# Design review: a nanobody against a Chloroflexota histidine phosphatase family protein

The target was a histidine phosphatase family protein from Chloroflexota, possibly one domain of a longer chain. Its site combined a glutamate-rich stretch of strands and loop, helices bearing arginines, and a loop with aromatic side chains.

Target sequence: MQLYFIRHAQSENNQKWSDSGSNLGRFADPGITDLGKRQAQALAEFIANRQLVTAASPYDETNAGRIGLTHIYTSLMARAVLTANTVAEKIDLKLVGLEDAHEGGGVYLEDEETGELNGQPGKTPEELKSLSDRLVLPELNPNGWWNRPLEVREERVARARRLLASLLEQHGGTGDRIALFSHAAFFNYFLAAVFELDQRPPVWVYLNNTGISRFDFNGEENALVYSNRTEHLTPNLLS

Starting nanobody: EVQLVESGGGVVQPGGSLRLSCVASRIGYDFDAMAWYRQTPGNQRDWLATIRDDGYMRYADSVKGRFTVSRDNAKNTVYLQMNSLRPEDTALYYCRDVLDDYWGQGTLVTVSS

Co-folded model of the target and the binder:
């Protein structure tokens, strides 16, 4: 299995809308900005131009820049779904939604009186399907996929391990080249799962919006090939 | 783990000003949502202000217009500028990483003549 971890495109500030008071669930789970749409389009074109895989180098062992995606997975957060959908449309693949690929903390809003972060329902299956007609969903709570309190720090490594184990169960030992559209803070917990650490690394690893990180899982050998590549972005598109 | 250390507390007269600092102990610490709280003896902690990594700022009504939160990412520091201080602002002041639930030990502010 070869895995491309991709941070979502630039998103809107979810607190920007809480002061209007009318769309609480939408404010907890914002979409992408106009800059974010341009980032996602640049990413989609970059991946589409690198979909050709040869029999001589089907795995891009020399890191020559071939991608050749066979599967696309996404967090259920709108900013990740919208980014992934732009790529999926360009290369004509389905999206598979994963409950465990969300950002640290889940879907939440700040309480105006206490400053506490309170869990919100997240989008319903119908609302998620409106973001992409390519989106394949697991069984979800019909009232929202996030129907719980804020995810505490101690849960995040276990979630990352569960996600990685699930992807390895489906794609381990195969020639599959998968994308996972997810989040910058969660990436640090995903690294803990890959490195078999009890907690996130002591060093914070930064990702740009649409930054690409490649992992190779080759049975008994795992590799982080690169982290936070942004070759698809001109300087004015960086965030 | 991460340690948060508040400083800048002290004794000030009514109408005076103080600037509190909150420093994270880890190099490269990424503040997502940082908040200031205060506590008087026998009471729960009161939320005062939040600052996010994108610069979004939010204030409790009791301090709006008098207190200002800011950040300096190069120094891993969040600030609380307190102006027009009143005796009722006397409290132990805490900073918090709200998402990861780390708390500082607090810094005492006393407003008295």
């Amino acid at each position: 299995m070869q895995l491309y971890f991709i941070r979502h495109a630039q998103s809107e500030n979810n607190q920007k809308w809480s002061d209007s008071g009318s769309n609480l669930g939408r404010f907890a789970d914002p979409g992408i900005t106009d800059l974010g749409k341009r980032q996602a389009q640049a990413l989609a074109e970059f991946i589409a131009n690198r979909q050709l895989v040869t029999a001589a180098s089907p795995y891009d062992e020399t890191n020559a820049g071939r991608i050749g995606l066979t599967h696309i997975y996404t967090s259920l957060m709108a900013r990740a779904v919208l980014t992934a959908n732009t790529v999926a449309e360009k290369i004509d693949l389905k999206l598979v939604g994963l409950e465990d690929a969300h950002e640290g903390g889940g879907v939440y809003l700040e309480d105006e009186e206490t400053g506490e972060l309170n869990g919100q329902p997240g989008k319903t299956p119908e609302e998620l399907k409106s973001l992409s007609d390519r989106l394949v969903l697991p069984e979800l709570n019909p009232n929202g996929w996030w129907n719980r309190p804020l995810e505490v720090r101690e849960e995040r490594v276990a979630r990352a391990r569960r996600l990685l184990a699930s992807l390895l169960e489906q794609h381990g030992g195969t020639g599959d080249r998968i994308a996972l559209f997810s989040h910058a803070a969660f990436f640090n917990y995903f690294l803990a799962a890959v490195f078999e650490l009890d907690q996130r690394p002591p060093v914070w690893v930064y990702l740009n919006n649409t930054g690409i990180s490649r992992f190779d899982f080759n049975g008994e050998e795992n590799a982080l090939v690169y982290s936070n590549r942004t070759e698809h972005l001109t300087p004015n598109l960086l965030s | 783990e991460v340690q948060l250390v508040e400083s800048g507390g002290g004794v000030v007269q009514p109408g005076g000003s103080l600037r509190l600092s909150c420093v994270a102990s880890r190099i490269g610490y990424d503040f997502d949502a940082m908040a200031w709280y205060r506590q008087t003896p026998g009471n729960q902690r009161d939320w005062l202000a939040t600052i996010r990594d994108d610069g979004y700022m939010r204030y409790a009504d009791s301090v709006k217009g008098r207190f200002t939160v800011s950040r300096d990412n190069a120094k891993n520091t969040v600030y609380l500028q307190m102006n027009s201080l009143r005796p009722e602002d006397t409290a132990l002041y805490y900073c918090r990483d709200v998402l990861d639930d780390y708390w500082g030990q607090g810094t005492l502010v006393t407003v008295s003549s």

Initially, the binder's CDR1 lay against target Trp204 and Tyr206, CDR2 met Asn13, Glu110 and Glu112, and CDR3 reached Tyr108, Leu117, Arg153 and Arg156. Each candidate carried one swap in the binder and was compared with the baseline, the best design up to that point. All structures, gains, losses and neutral results were computational estimates, not measurements.

## 1. Tyr29Arg

Following Tyr29Arg in CDR1, the complex showed essentially unchanged predicted binding. The tyrosine had only grazed target Arg200, while the arginine sat near the like charge of target Arg153. The pose shifted: binder Thr50 lost its hydrogen bond to target Glu110, and binder Arg58 gained one to that residue's backbone. These changes may have offset each other, and the swap was not kept.

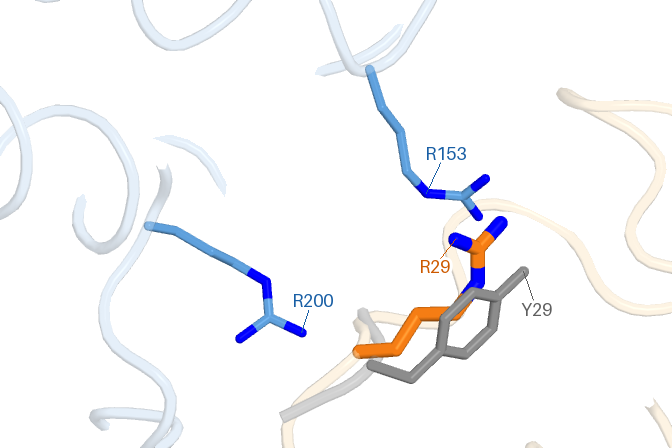
Tyr29Arg with target Arg153 and Arg200, showing the old side chain in gray, the new one in orange and target residues in blue. Here and below, any dashes link polar atoms that lie close in one sampled model; the text counts only contacts that most of the models share.

## 2. Gly28Tyr

Gly28Tyr in CDR1 made little difference to modelled binding. The glycine's backbone hydrogen bond to target Tyr206 disappeared, and the tyrosine found no lasting partner, suggesting that the bond contributed little. The baseline stood.

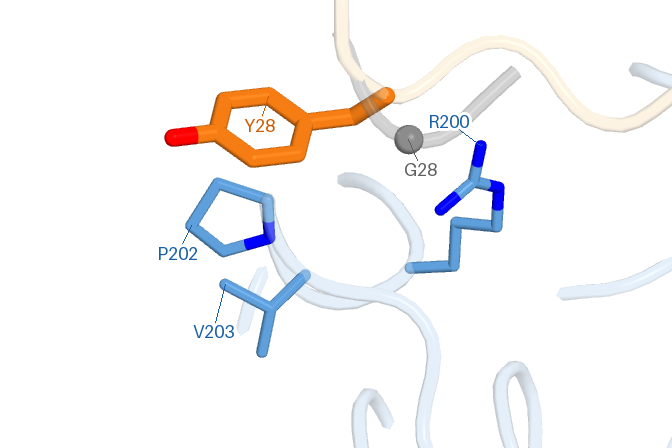
Gly28Tyr with target Arg200, Pro202 and Val203.

## 3. Tyr56His

Predicted affinity with Tyr56His in CDR2 was compromised. The tyrosine had rested against target Asn13, whereas the histidine candidate could not be placed reliably on the target. The smaller ring may have lacked the necessary reach, and Tyr56 stayed.

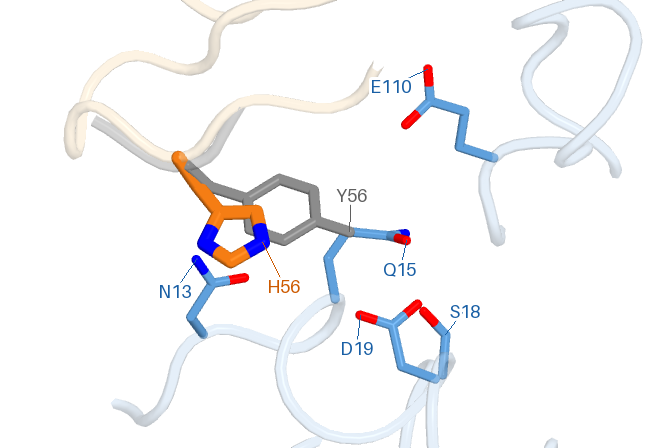
Tyr56His with target Asn13, Gln15, Asp19 and Glu110.

## 4. Tyr102Asn

Edited by Tyr102Asn in CDR3, the binder was expected to bind less strongly. The tyrosine had both packed against and hydrogen-bonded to target Arg153, and without it no dependable pose emerged. Asparagine can form hydrogen bonds, but probably could not replace the broad ring lying against the arginine. The swap was dropped.

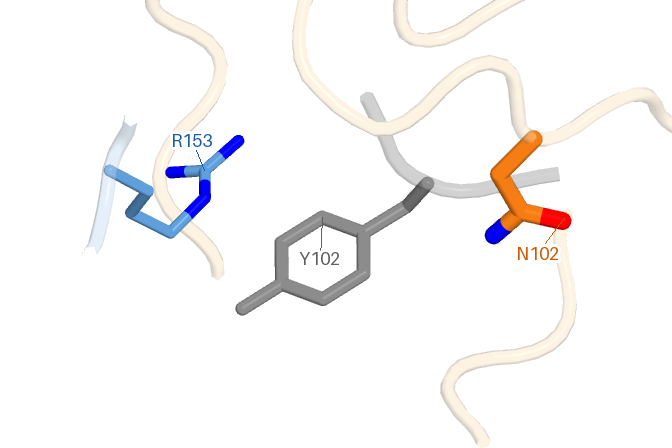
Tyr102Asn with target Arg153.

## 5. Asp54Gln

Carrying Asp54Gln in CDR2, the binder was predicted to attach about as firmly as before. The aspartate had brushed target Asn13, and in a shifted pose the glutamine only skimmed target Arg7 and Ala184. New contacts elsewhere, including a hydrogen bond from binder Arg52 to target Tyr108, brought no clear benefit. The baseline kept Asp54.

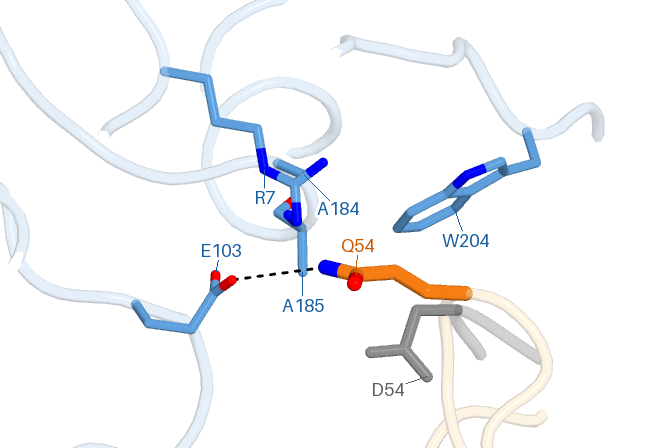
Asp54Gln with target Arg7, Glu103, Ala184 and Trp204.

## 6. Asp100Thr

Swapping in Asp100Thr in CDR3 left the nanobody a far weaker predicted binder. The aspartate had formed a salt bridge with target Arg156 and a backbone hydrogen bond to target Arg153. The threonine candidate had no convincing placement, plausibly because this basic patch needed a negative partner. Asp100 was retained.

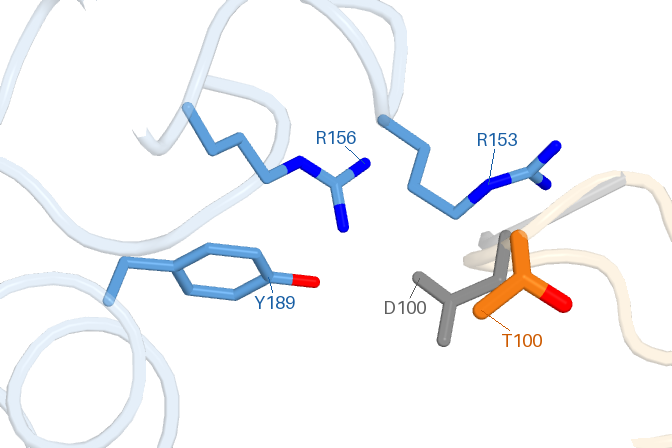
Asp100Thr with target Arg153, Arg156 and Tyr189.

## 7. Thr50Lys

Following Thr50Lys in CDR2, the complex showed severely impaired computed binding. The threonine had nestled against target Glu110 and hydrogen-bonded to it, but with lysine the binding geometry became uncertain. Although lysine complements glutamate in charge, its long chain may not have fitted the space. The baseline was unchanged.

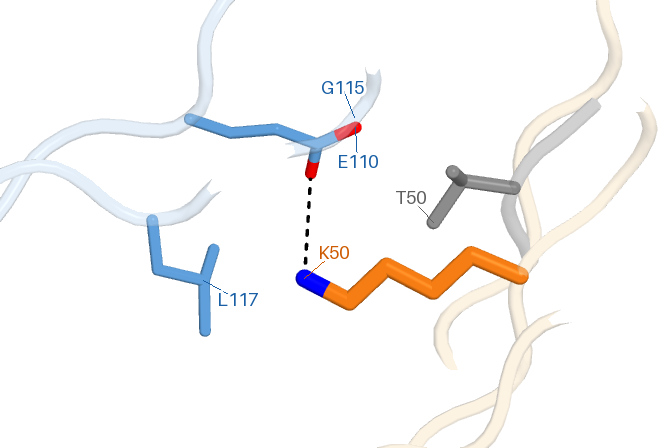
Thr50Lys with target Glu110, Gly115 and Leu117.

## 8. Asp30Ser

Asp30Ser in CDR1 made predicted binding weaker. The aspartate had leaned on target Trp204, and the serine candidate yielded no trustworthy pose. A shorter side chain may have offered the indole ring too little surface. The starting design remained the baseline.

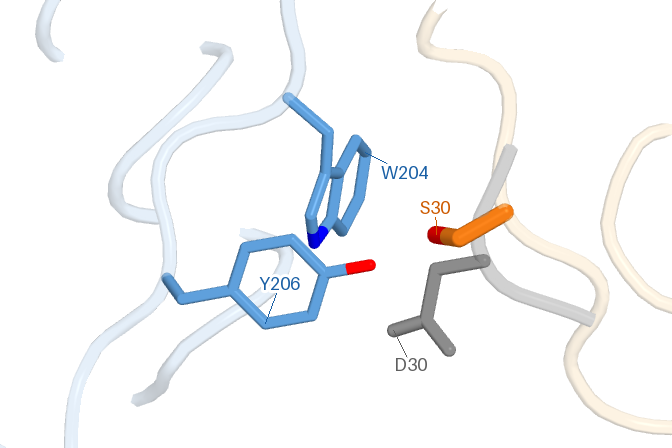
Asp30Ser with target Trp204 and Tyr206.

## 9. Asp30Arg

Predicted affinity with Asp30Arg was improved. The arginine preserved the packing against target Trp204, adding a hydrogen bond to target Tyr206 and a backbone hydrogen bond to target Arg153. As the pose moved, binder Arg52 and Met57 gained hydrogen bonds to target Tyr108 and Asn14, respectively, while binder Arg58 stopped packing against target Glu112.

Serine had also removed the negative charge, so the gain more likely came from arginine's reach and hydrogen-bonding tip, or from the accompanying shift. This candidate became the baseline.

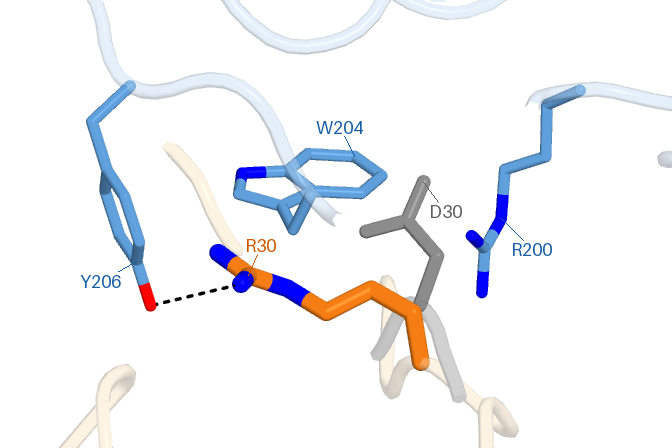
Asp30Arg with target Arg200, Trp204 and Tyr206.

## 10. Tyr56Phe

Edited by Tyr56Phe in CDR2, the binder was expected to bind less strongly. In the new baseline, the tyrosine had packed against target Asn14, Phe27 and Glu110 and hydrogen-bonded to that glutamate. Phenylalanine, lacking the hydroxyl, made only glancing contact with target Trp17 and Arg26. Binder Arg58 gained a salt bridge to target Glu110, but this apparently did not compensate. The swap was discarded.

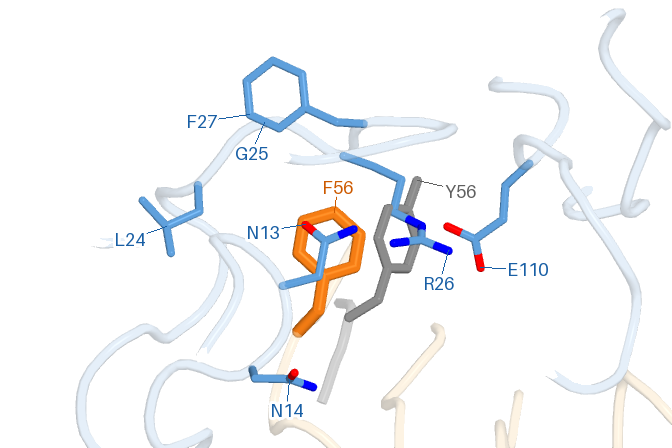
Tyr56Phe with target Asn14, Arg26, Phe27 and Glu110.

## 11. Ala33Ile

Carrying Ala33Ile in CDR1, the binder was predicted to attach more firmly. Alanine had scarcely reached target Leu117, whereas isoleucine packed against both it and target Tyr108, probably filling out a hydrophobic patch.

The pose shifted again, bringing binder Arg26 against target Pro202 and binder Tyr56 against target Gln15. The gain came even though binder Asp32 lost a salt bridge to target Arg156 and binder Arg52 lost its hold on target Tyr108. Ile33 joined Arg30 in the baseline.

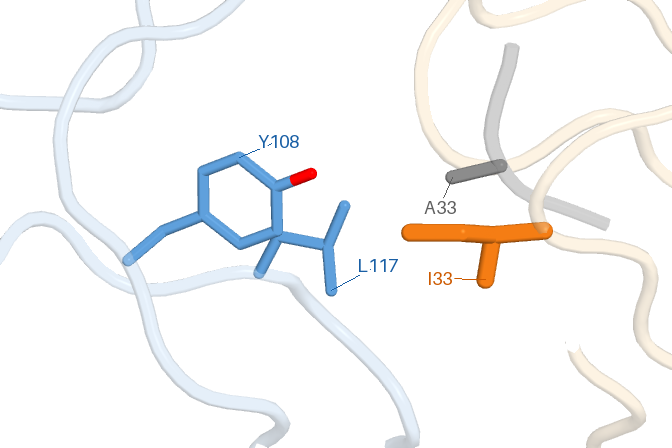
Ala33Ile with target Tyr108 and Leu117.

## 12. Tyr56Phe with Ile33

Swapping Tyr56Phe into this baseline left a far weaker predicted binder. Here the tyrosine had lain against target Gln15 and Lys16 and hydrogen-bonded to target Asp19. Phenylalanine held no persistent contact, and binder Ile33 came away from target Leu117. In both backgrounds, the hydroxyl seemed to anchor the ring through an acidic partner. Tyr56 stayed.

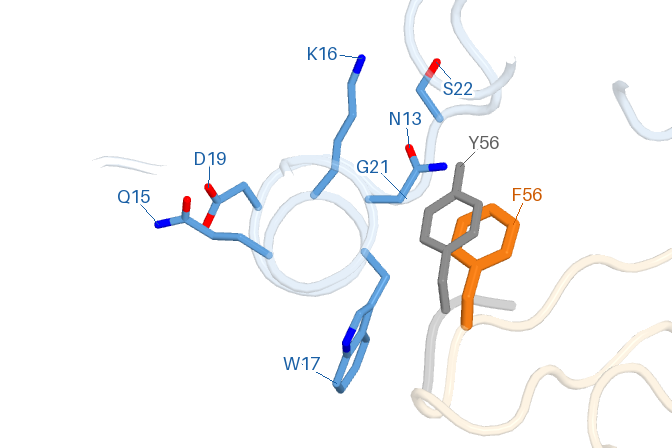
Tyr56Phe with target Gln15, Lys16, Trp17 and Asp19.

## 13. Arg58Asn

Following Arg58Asn in CDR2, the complex showed impaired modelled binding. The arginine had formed salt bridges with target Asp19 and Glu110 and packed against target Gln15 and Glu112. Asparagine instead hydrogen-bonded to Glu110 and the backbone of Glu112, while binder Tyr37 switched its hydrogen bond from target Thr114 to Glu116. Neutral hydrogen bonds were probably a poor substitute for positive charge among these acids, and the baseline stood.

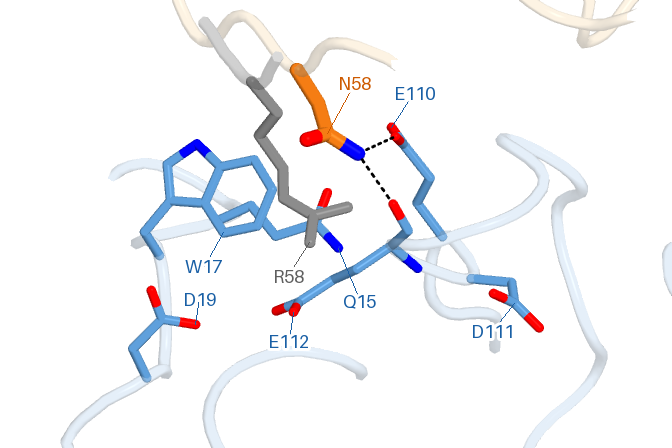
Arg58Asn with target Gln15, Asp19, Glu110 and Glu112.

## 14. Leu99His

Leu99His in CDR3 made computed binding weaker. Histidine kept leucine's packing against target Tyr108 and Leu117 and its backbone hydrogen bond to target Arg156. It also added hydrogen bonds to Arg156 and the backbone of target Gly104, so the contacts did not explain the loss. Burying a polar ring in a hydrophobic patch was one possible cost. Leu99 was retained.

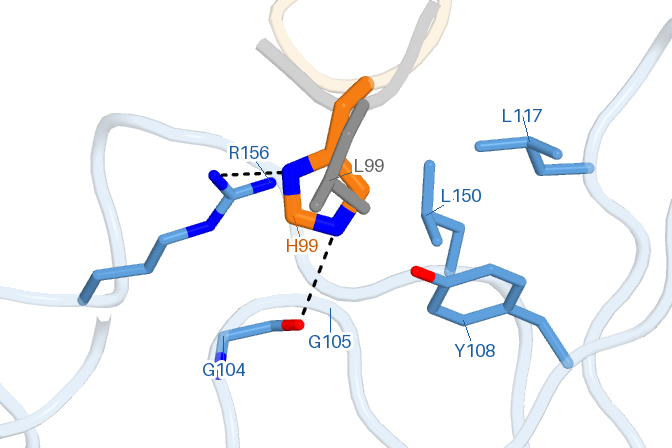
Leu99His with target Gly104, Tyr108, Leu117 and Arg156.

## The resulting design and the target's preferences

The best design carried Asp30Arg and Ala33Ile. Its predicted binding was far better than that of the starting nanobody, although confidence in the modelled interface was only moderate.

Final nanobody: EVQLVESGGGVVQPGGSLRLSCVASRIGYRFDIMAWYRQTPGNQRDWLATIRDDGYMRYADSVKGRFTVSRDNAKNTVYLQMNSLRPEDTALYYCRDVLDDYWGQGTLVTVSS

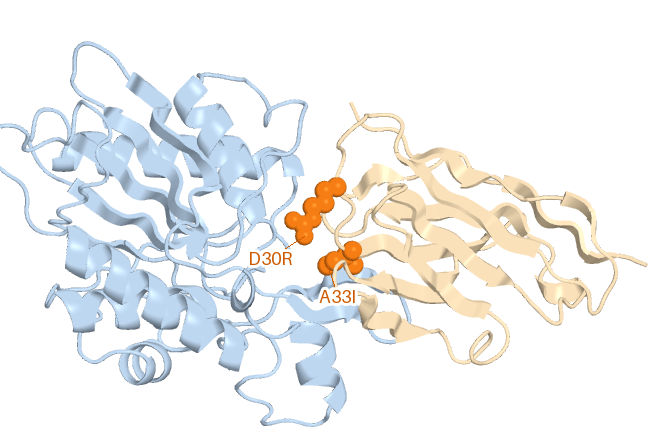
The whole final complex, with the target in pale blue, the binder in pale orange and the Asp30Arg and Ala33Ile side chains as orange spheres.

The predictions favored a long side chain at binder position 30, where arginine ultimately packed against target Trp204 and Tyr206, and aliphatic residues at 33 and 99 over target Tyr108 and Leu117. They also favored locally matched charge, with binder Asp100 facing target Arg156 and binder Arg58 bridging target Asp19 and Glu110. Tyrosine was preferred at binder position 56, its hydroxyl reaching target Asp19, and at 102, against target Arg153. Compact, polar Thr50 suited target Glu110. Binder Tyr37, Trp47, Arg96 and Val98 also lined the interface but were never varied.

The swaps tried at binder positions 28, 29 and 54 made little difference. The predictions argued against shortening the side chains at 30 or 102, neutralizing 58 or 100, replacing the phenol at 56, and placing lysine at 50 or histidine at 99.